# Editing an antibody against a Dabb family protein

The target is a Dabb family protein from Balneolales, and the sequence may represent just one domain of it.

Target: MILHSVFFYLKKDAPENTAEEMQKDIKEKLSKIDSVKTIWAGPPEGIDRDVVDNDYTMSLHAQFEDLAALQRYQSDPLHVAFVEKYKPAFQEIRVFDTRIS

The binder is an antibody Fv, numbered sequentially along each chain.

Starting design: VH: EVQLVESGGGLIQPGGSLRLSCSASEFSFNVQYRTWVRQAPGKGLEWVSIIWKKGSTSYADSVKGRFSISRDDSRNTLYLQMNSLRAEDTAVYYCARFDYISYDEDGVTYNTIWGQGTMVTVSS VL: QSALTQPPSASGSPGQSVTISCTGTRSDIGGLSTVSWYQQHPGKAPKLIISEVSKRPSGVPARFSGSKSGNRASLTVSGLQTEDEADYYCSSFDLDLGLFVFGTGTKVTVL

Modelled complex:
């Protein structure tokens, strides 16, 4: 099983409500994709420690059965349209794919 | 070869209801989503509704609240319940099924299967 | 107003190339990265000929090719043959609606 974690660092000049719209679309649209076992999104908690990265704007966390399931998610029209809608606002994206037993 | 066969079309008065069925000849574990598309006589194509494998649904604004897509996977059958029918719903209704085949750097490949359509006429 | 606009018609002689445009008219239709092209002969169901801008499904002749730039997608039919006379529709995914939408359609005539 794969935990797919994505941390979005939005441009400072992104429209003001972009993060809230992203969170809504992740929860309501990306959740429809067949191969997604679980999915959730949220901003940083803001814990003040040197090792905590609070600089991202929004994060996405989804579980997949295997690599093929992750690939079906990435190719789904919902996912492709999501990326297309928000890509102009992305300054940086960091992706972590974790094997969970 | 997978075949889709629509049924349940016909003549109905405005305000009436019909249920369309779309039977598939073969089951597939690779079904990604199923759709209804309509085409009014002499007009273009319109996506009506989609149901994803997990059962989530979406509708065109023109039918939202009146039409309901559903499925019975044990019978390999897709349904469209059409309520509060209007003259502008007059069309040939097609079902289509998109089966996942593969993914590569150029995108996804589907096996796409279409039925031959069923005519719905809404007239007094 | 349609989210995707196509010319109503296009024509060419056998062996020539025909290019059909598909223009997004609303910002919420995206950058056309989900654009697909469908061919429809009279009295028949539509057939998918291009998916995701440029990918040809198995069995679609190589003379069909697709591309995009900005809010405009294009289908090119090179080496035009008489069986290519049909209606052609682009389609793209509307994220806010959660459904595909069709373009206005283009009738291709082989002269």
């Amino acid at each position: 099983m794969i935990l797919h974690s994505v941390f979005f660092y939005l441009k400072k000049d992104a429209p003001e409500n972009t993060a809230e719209e992203m969170q809504k679309d992740i929860k309501e649209k990306l959740s429809k994709i067949d191969s997604v076992k679980t999915i959730w999104a949220g901003p940083p908690e803001g814990i003040d420690r040197d090792v905590v990265d609070n600089d991202y704007t929004m994060s996405l966390h989804a579980q997949f059965e295997d690599l093929a399931a992750l690939q079906r998610y990435q190719s789904d029209p919902l996912h492709v349209a999501f990326v297309e809608k928000y890509k102009p606002a992305f300054q940086e994206i960091r992706v972590f794919d974790t094997r969970i037993s | 070869e997978v075949q889709l066969v629509e049924s349940g079309g016909g003549l109905i008065q405005p305000g009436g209801s019909l249920r369309l069925s779309c039977s598939a000849s073969e089951f597939s574990f690779n079904v990604q989503y199923r759709t209804w598309v309509r085409q009014a006589p002499g007009k273009g194509l319109e996506w009506v509704s989609i149901i994803w494998k997990k059962g989530s649904t979406s509708y065109a604004d023109s039918v939202k609240g009146r039409f309901s897509i559903s499925r019975d996977d044990s019978r390999n059958t897709l349904y469209l319940q059409m309520n509060s029918l209007r003259a502008e719903d007059t069309a040939v209704y097609y079902c289509a099924r998109f089966d996942y085949i593969s993914y590569d750097e150029d995108g996804v490949t589907y096996n796409t299967i279409w039925g031959q359509g069923t005519m719905v006429t809404v007239s007094s | 107003q349609s989210a995707l606009t196509q010319p109503p018609s296009a024509s060419g002689s056998p062996g020539q190339s025909v290019t059909i445009s598909c223009t997004g008219t609303r910002s919420d239709i995206g950058g056309l990265s989900t654009v697909s092209w469908y061919q429809q002969h009279p009295g028949k169901a539509p057939k998918l000929i291009i998916s995701e801008v440029s990918k040809r499904p198995s069995g679609v002749p190589a003379r069909f090719s697709g591309s995009k730039s900005g809010n405009r997608a294009s289908l090119t039919v090179s080496g035009l043959q008489t069986e290519d006379e049909a209606d052609y529709y682009c389609s793209s995914f509307d994220l806010d609606l959660g459904l595909f939408v069709f373009g206005t359609g283009t009738k291709v005539t082989v002269l």

The site is mostly helical, spanning target residues D25 to V36 and Q71 to K85. All structures and effects on binding here are computed, not measured. The starting design is the first lead.

## Heavy-chain Q32K and Y100W

Heavy-chain Q32 hydrogen-bonds to target D76, and heavy-chain Y100 rests against target R72. Under Q32K and Y100W, predicted affinity goes down sharply. No reliable pose emerges, and the effects of the added charge and the larger ring cannot be separated.

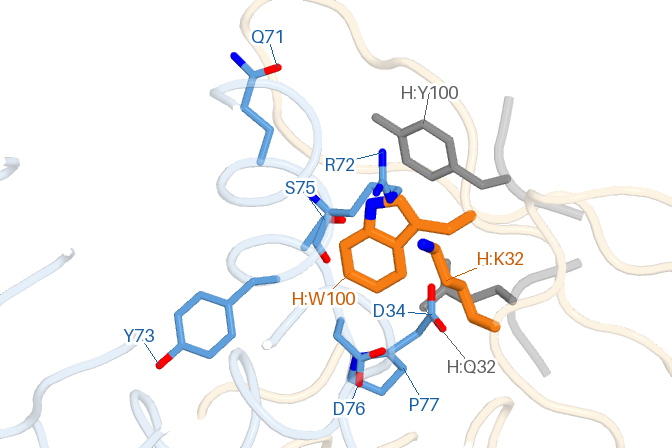
Heavy-chain Q32K and Y100W, overlaid on the earlier pose near target R72 and D76, with old side chains gray, new ones orange and target residues blue. The close-ups each come from a single predicted structure, whose polar contacts are dashed; the text counts only contacts that most of the models share.

## Light-chain S33D

Light-chain S33 touches and hydrogen-bonds to target E84. Following S33D, the modelled complex is far less stable. Its pose is uncertain, but repulsion between two neighboring carboxylates is a likely cause.

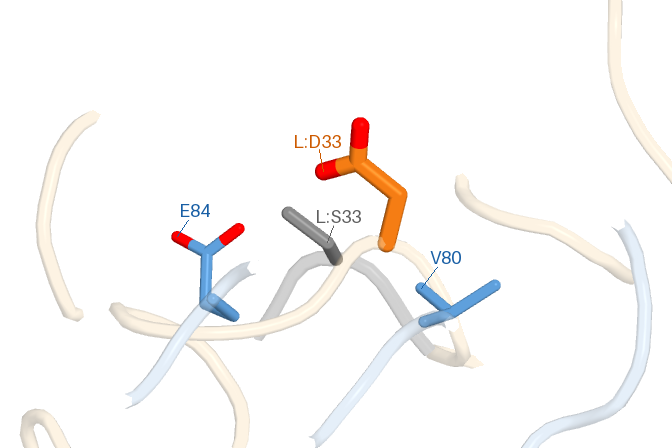
Light-chain S33D, overlaid on the earlier pose near target V80 and E84.

## Heavy-chain T112V and light-chain T34S

Heavy-chain T112 has no consistent target contact, while light-chain T34 lies against target V80. The paired change helps predicted binding, and this design becomes the current lead.

V112 stays off the target, and S34 touches both P77 and V80. Heavy-chain Y110 also gains contact with target P77, and light-chain L95 with target L78. Losing a methyl group at light-chain 34 may let the helix settle closer, though either edit could be responsible.

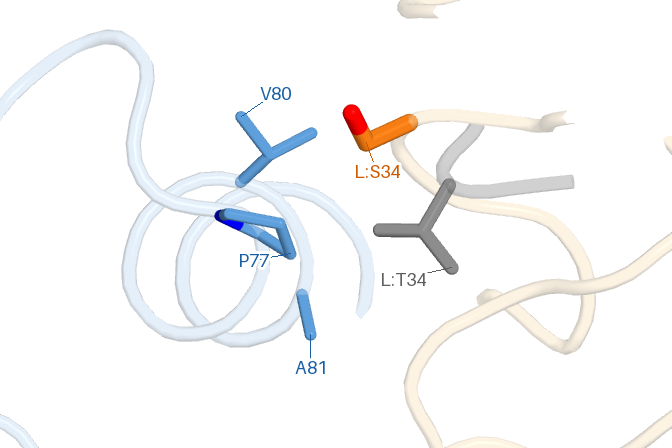
Light-chain T34S beside target P77, V80 and A81.

## Light-chain L95D

Light-chain L95, in CDR-L3, nestles among target K29, L78, A81, F82 and K85, and its backbone hydrogen-bonds to K29. L95D is expected to weaken the complex greatly. No dependable pose is found. Despite the nearby lysines, this pocket probably disfavors a carboxylate, which is costly to strip of water.

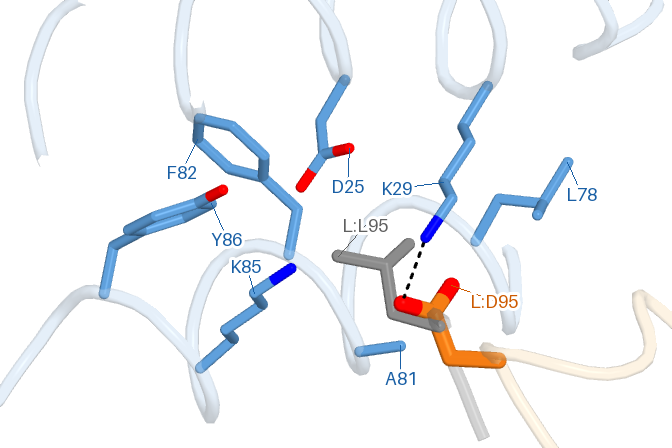
Light-chain L95D among target K29, L78, A81, F82 and K85.

## Light-chain E52L

Light-chain E52, in CDR-L2, only grazes target S75. With E52L, modelled binding rises, making this the current lead. Leucine sits against S75, plausibly adding close contact while removing a charge that had no partner on the target.

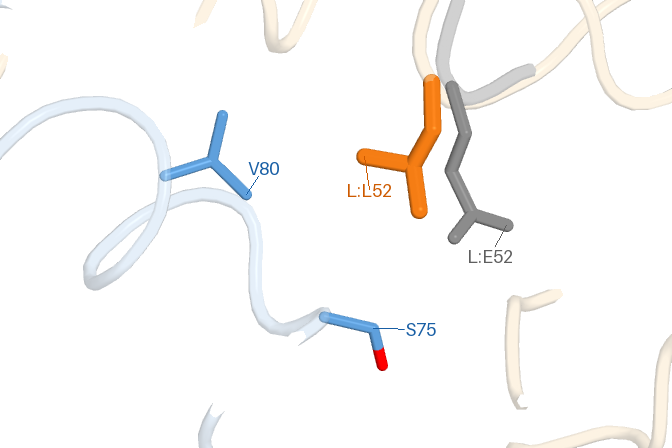
Light-chain E52L near target S75 and V80.

## Light-chain S34Y and L95M

Light-chain S34 touches target P77 and V80, and light-chain L95 fills the pocket between target K29 and F82. For predicted binding, S34Y with L95M is strongly detrimental.

Y34 keeps both contacts. M95 retains the backbone bond and reaches target D25, but leaves L78 and K85. Heavy-chain Y110 and light-chain L52 lose their contacts, and light-chain D96 loses a salt bridge to target K29. Tyrosine may crowd the helix, or methionine may fit poorly.

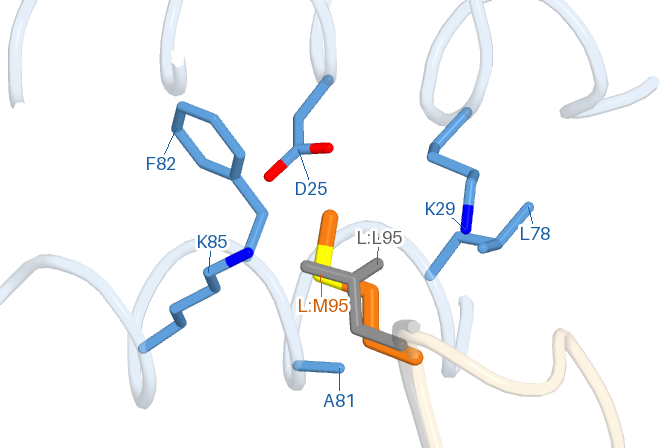
Light-chain L95M among target D25, K29, L78, A81, F82 and K85.

## Heavy-chain Y100D

Heavy-chain Y100, in CDR-H3, leans on target R72. Under Y100D, predicted affinity goes down.

Aspartate forms a salt bridge with R72, and heavy-chain Y103 picks up target A68. However, heavy-chain Q32 loses its bond to D76, heavy-chain V108 leaves Q71, and light-chain L52 leaves S75. The new charge pair apparently cannot make up for the lost ring and disturbed neighbors.

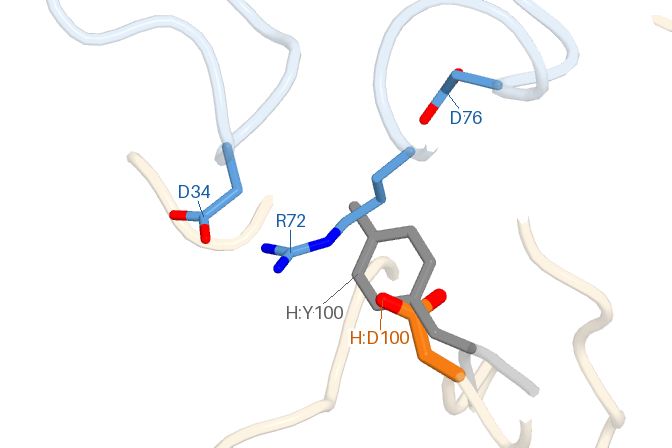
Heavy-chain Y100D near target R72 and D76.

## Light-chain S33I and F93W

Light-chain S33 bonds to target E84, while light-chain F93 covers target P77, L78 and A81. Following S33I and F93W, the computed complex is much less stable. It has no trustworthy pose. Both edits add bulk against the helix, so crowding is plausible at either position.

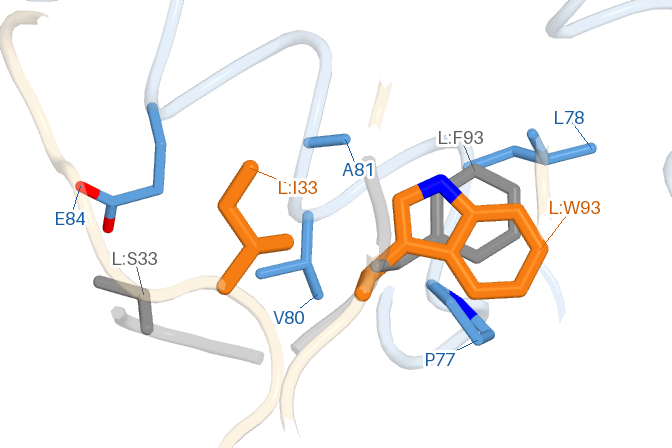
Light-chain S33I and F93W near target P77, L78, A81 and E84.

## Light-chain L95Q

Light-chain L95 contacts target L78, A81 and F82 as well as the flanking lysines. The L95Q change badly hurts predicted binding.

Glutamine touches only K29 and A81, without the backbone bond. Light-chain D96 loses its salt bridges to K29 and K85, and light-chain F93 leaves A81. New links from heavy-chain K53 to target D34 and from the light-chain L32 backbone to target E84 do not compensate. Even an uncharged polar group seems ill-suited to this pocket.

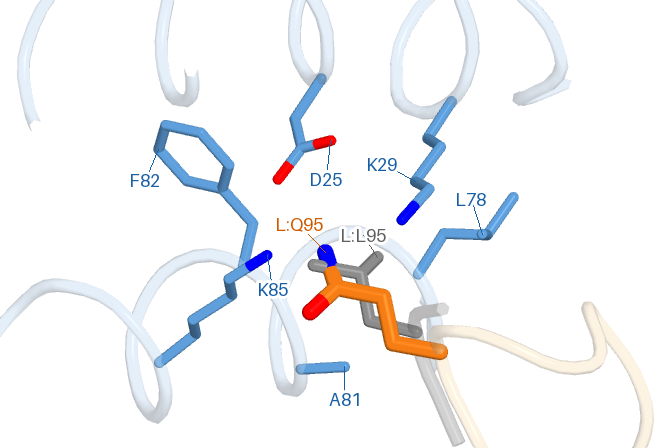
Light-chain L95Q among target K29, L78, A81, F82 and K85.

## Heavy-chain Y33D and light-chain L32V

Heavy-chain Y33 lies against target D76 and P77 and hydrogen-bonds to D76. Light-chain L32 just brushes target E84. Together, Y33D and L32V are expected to weaken the complex severely. The pose is unresolved. Replacing a ring with an acid beside D76 is the likelier cause, although L32V may contribute.

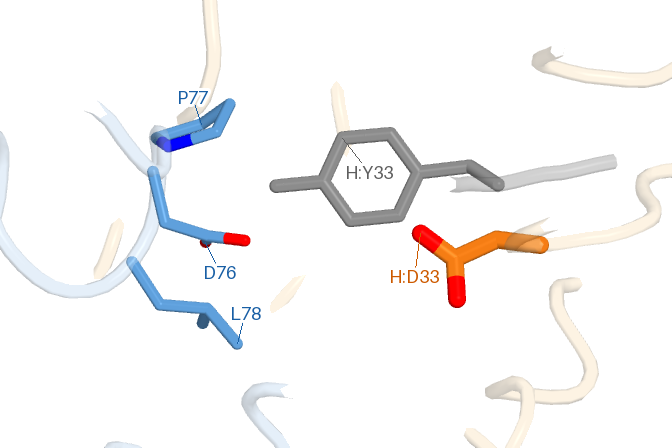
Heavy-chain Y33D near target D76, P77 and L78.

## Heavy-chain S58G and light-chain L32I

In the current lead, heavy-chain S58 makes only faint contact with target K32, as does light-chain L32 with target E84. With S58G and L32I, modelled binding holds steady, and the lead is unchanged.

G58 has no lasting contact. The backbones of light-chain I32 and S33 bond to E84, while heavy-chain V108 leaves target Q71. These peripheral side chains may matter little, or their effects may cancel.

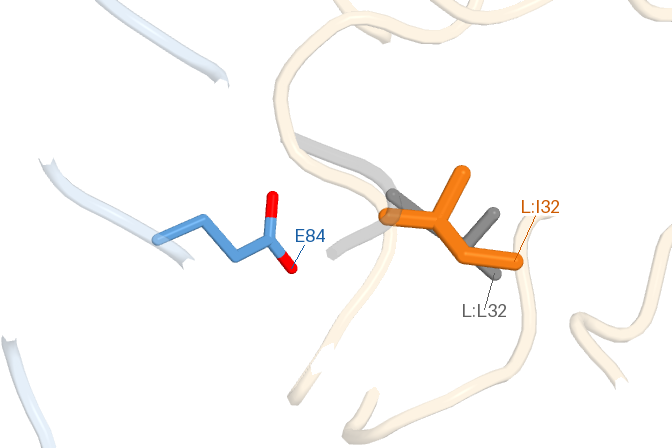
Light-chain L32I beside target E84.

## Light-chain L95I

Light-chain L95 reaches across its pocket from target K29 to L78 and F82. As far as predicted binding goes, L95I is about neutral, so leucine stays. Isoleucine keeps the backbone bond and every contact except L78, suggesting that a branched hydrocarbon of this size is what the pocket favors.

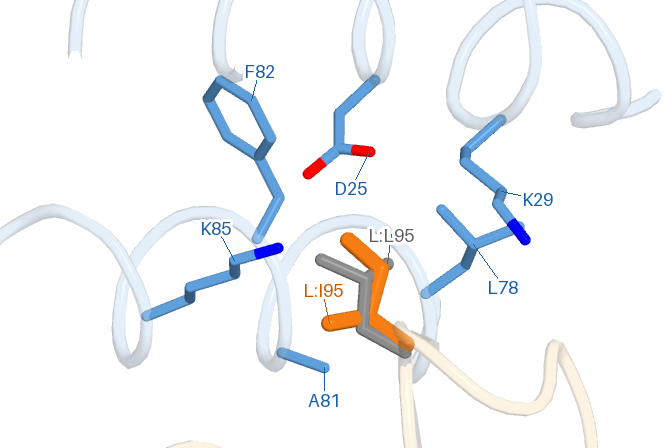
Light-chain L95I among target K29, L78, A81, F82 and K85.

## Heavy-chain Y33F and light-chain G31R

Heavy-chain Y33 bonds to target D76 and touches P77, while light-chain G31 scarcely reaches target E84. Under Y33F and G31R, predicted affinity falls steeply.

Lacking the hydroxyl, F33 keeps only P77. R31 bonds to the E84 backbone and touches E84 and P88, but light-chain S34, F93 and L95 lose P77, A81 and L78, respectively. The missing D76 bond could explain this, as could a light-chain loop reshaped by losing its glycine.

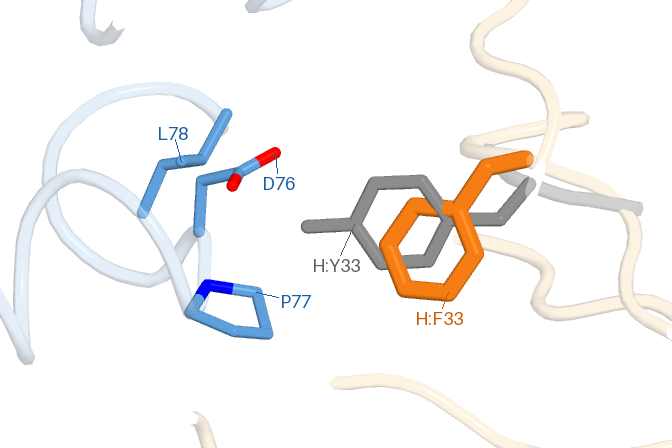
Heavy-chain Y33F near target D76, P77 and L78.

## Light-chain S33A

Light-chain S33 offers its hydroxyl to target E84. Following S33A, the modelled complex is about equally stable, and serine is retained. Alanine still touches E84 without the hydrogen bond. Alongside the aspartate and isoleucine designs, this suggests that being small and uncharged matters more here than the bond does.

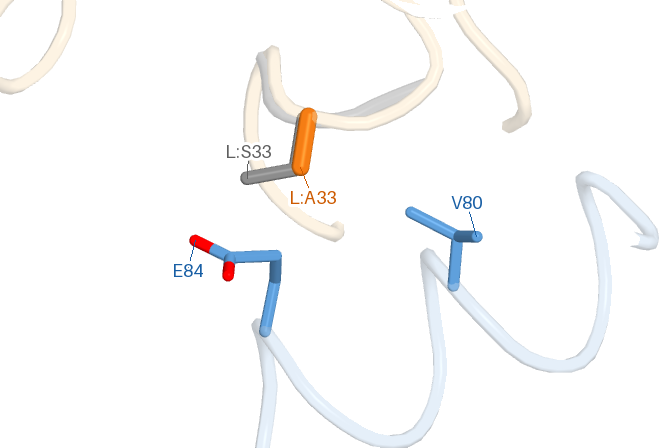
Light-chain S33A beside target V80 and E84.

## Light-chain L95E

Light-chain L95 lies between target K29 and K85, against L78, A81 and F82. The L95E change greatly hurts predicted binding. As with aspartate, no credible pose results. A longer reach toward the lysines apparently does not offset placing charge against a nonpolar surface.

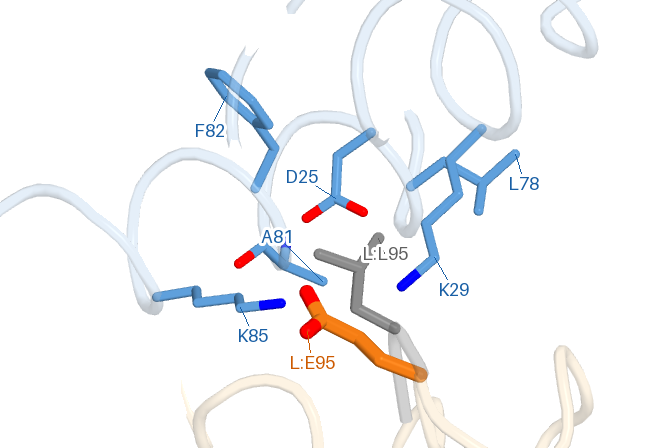
Light-chain L95E among target K29, L78, A81, F82 and K85.

## Heavy-chain K54S

Heavy-chain K54, in CDR-H2, hydrogen-bonds to the backbone of target S31, I33 and V36 and touches D34. K54S is expected to weaken the complex.

Serine only skims target K32, and heavy-chain V108 loses target Q71. Lysine's ammonium group probably caps backbone carbonyls where the helix ends, which serine is too short to reach.

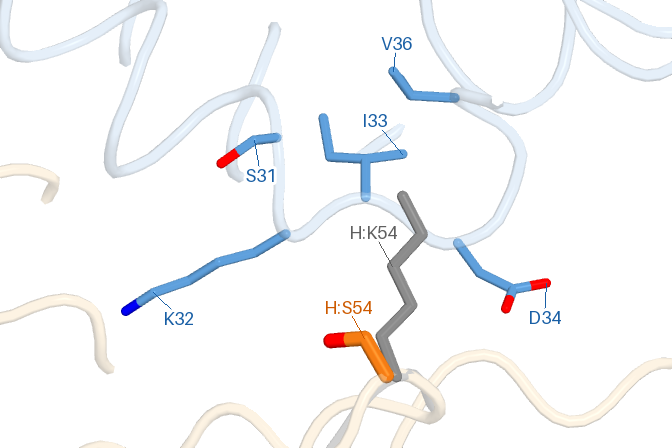
Heavy-chain K54S near target S31, K32, I33, D34 and V36.

## The final design

The best design carries heavy-chain T112V and light-chain T34S and E52L. Its predicted binding is far better than the starting design's, and its modelled interface is moderately confident.

Final design: VH: EVQLVESGGGLIQPGGSLRLSCSASEFSFNVQYRTWVRQAPGKGLEWVSIIWKKGSTSYADSVKGRFSISRDDSRNTLYLQMNSLRAEDTAVYYCARFDYISYDEDGVTYNVIWGQGTMVTVSS VL: QSALTQPPSASGSPGQSVTISCTGTRSDIGGLSSVSWYQQHPGKAPKLIISLVSKRPSGVPARFSGSKSGNRASLTVSGLQTEDEADYYCSSFDLDLGLFVFGTGTKVTVL

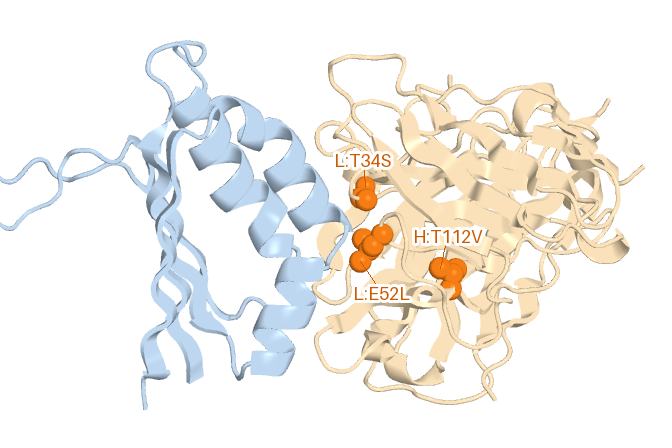
The final complex, with the target pale blue, the binder pale orange and the changed side chains as orange spheres.

## What this target wants

The predictions favor nonpolar cover over target P77, L78, A81 and F82. Light-chain 95 suits leucine or isoleucine, beside light-chain F93 and with light-chain D96 bridging to target K29 and K85. Light-chain 52 prefers leucine to glutamate against target S75. Light-chain 33 does best small and uncharged, and paired edits tentatively favor serine at light-chain 34, together with heavy-chain V112.

On the heavy chain, the predictions favor lysine at 54 for the target's backbone and tyrosine at 100 against R72. Keeping Q32 and Y33 bonded to target D76 also looks prudent, though neither was edited alone.

They argue against polar or acidic residues at light-chain 95, an acid facing target E84 and, less certainly, extra bulk against the helix at light-chain 33, 34 and 93. A new salt bridge or hydrogen bond did not pay off in these predictions when the surrounding contacts were lost.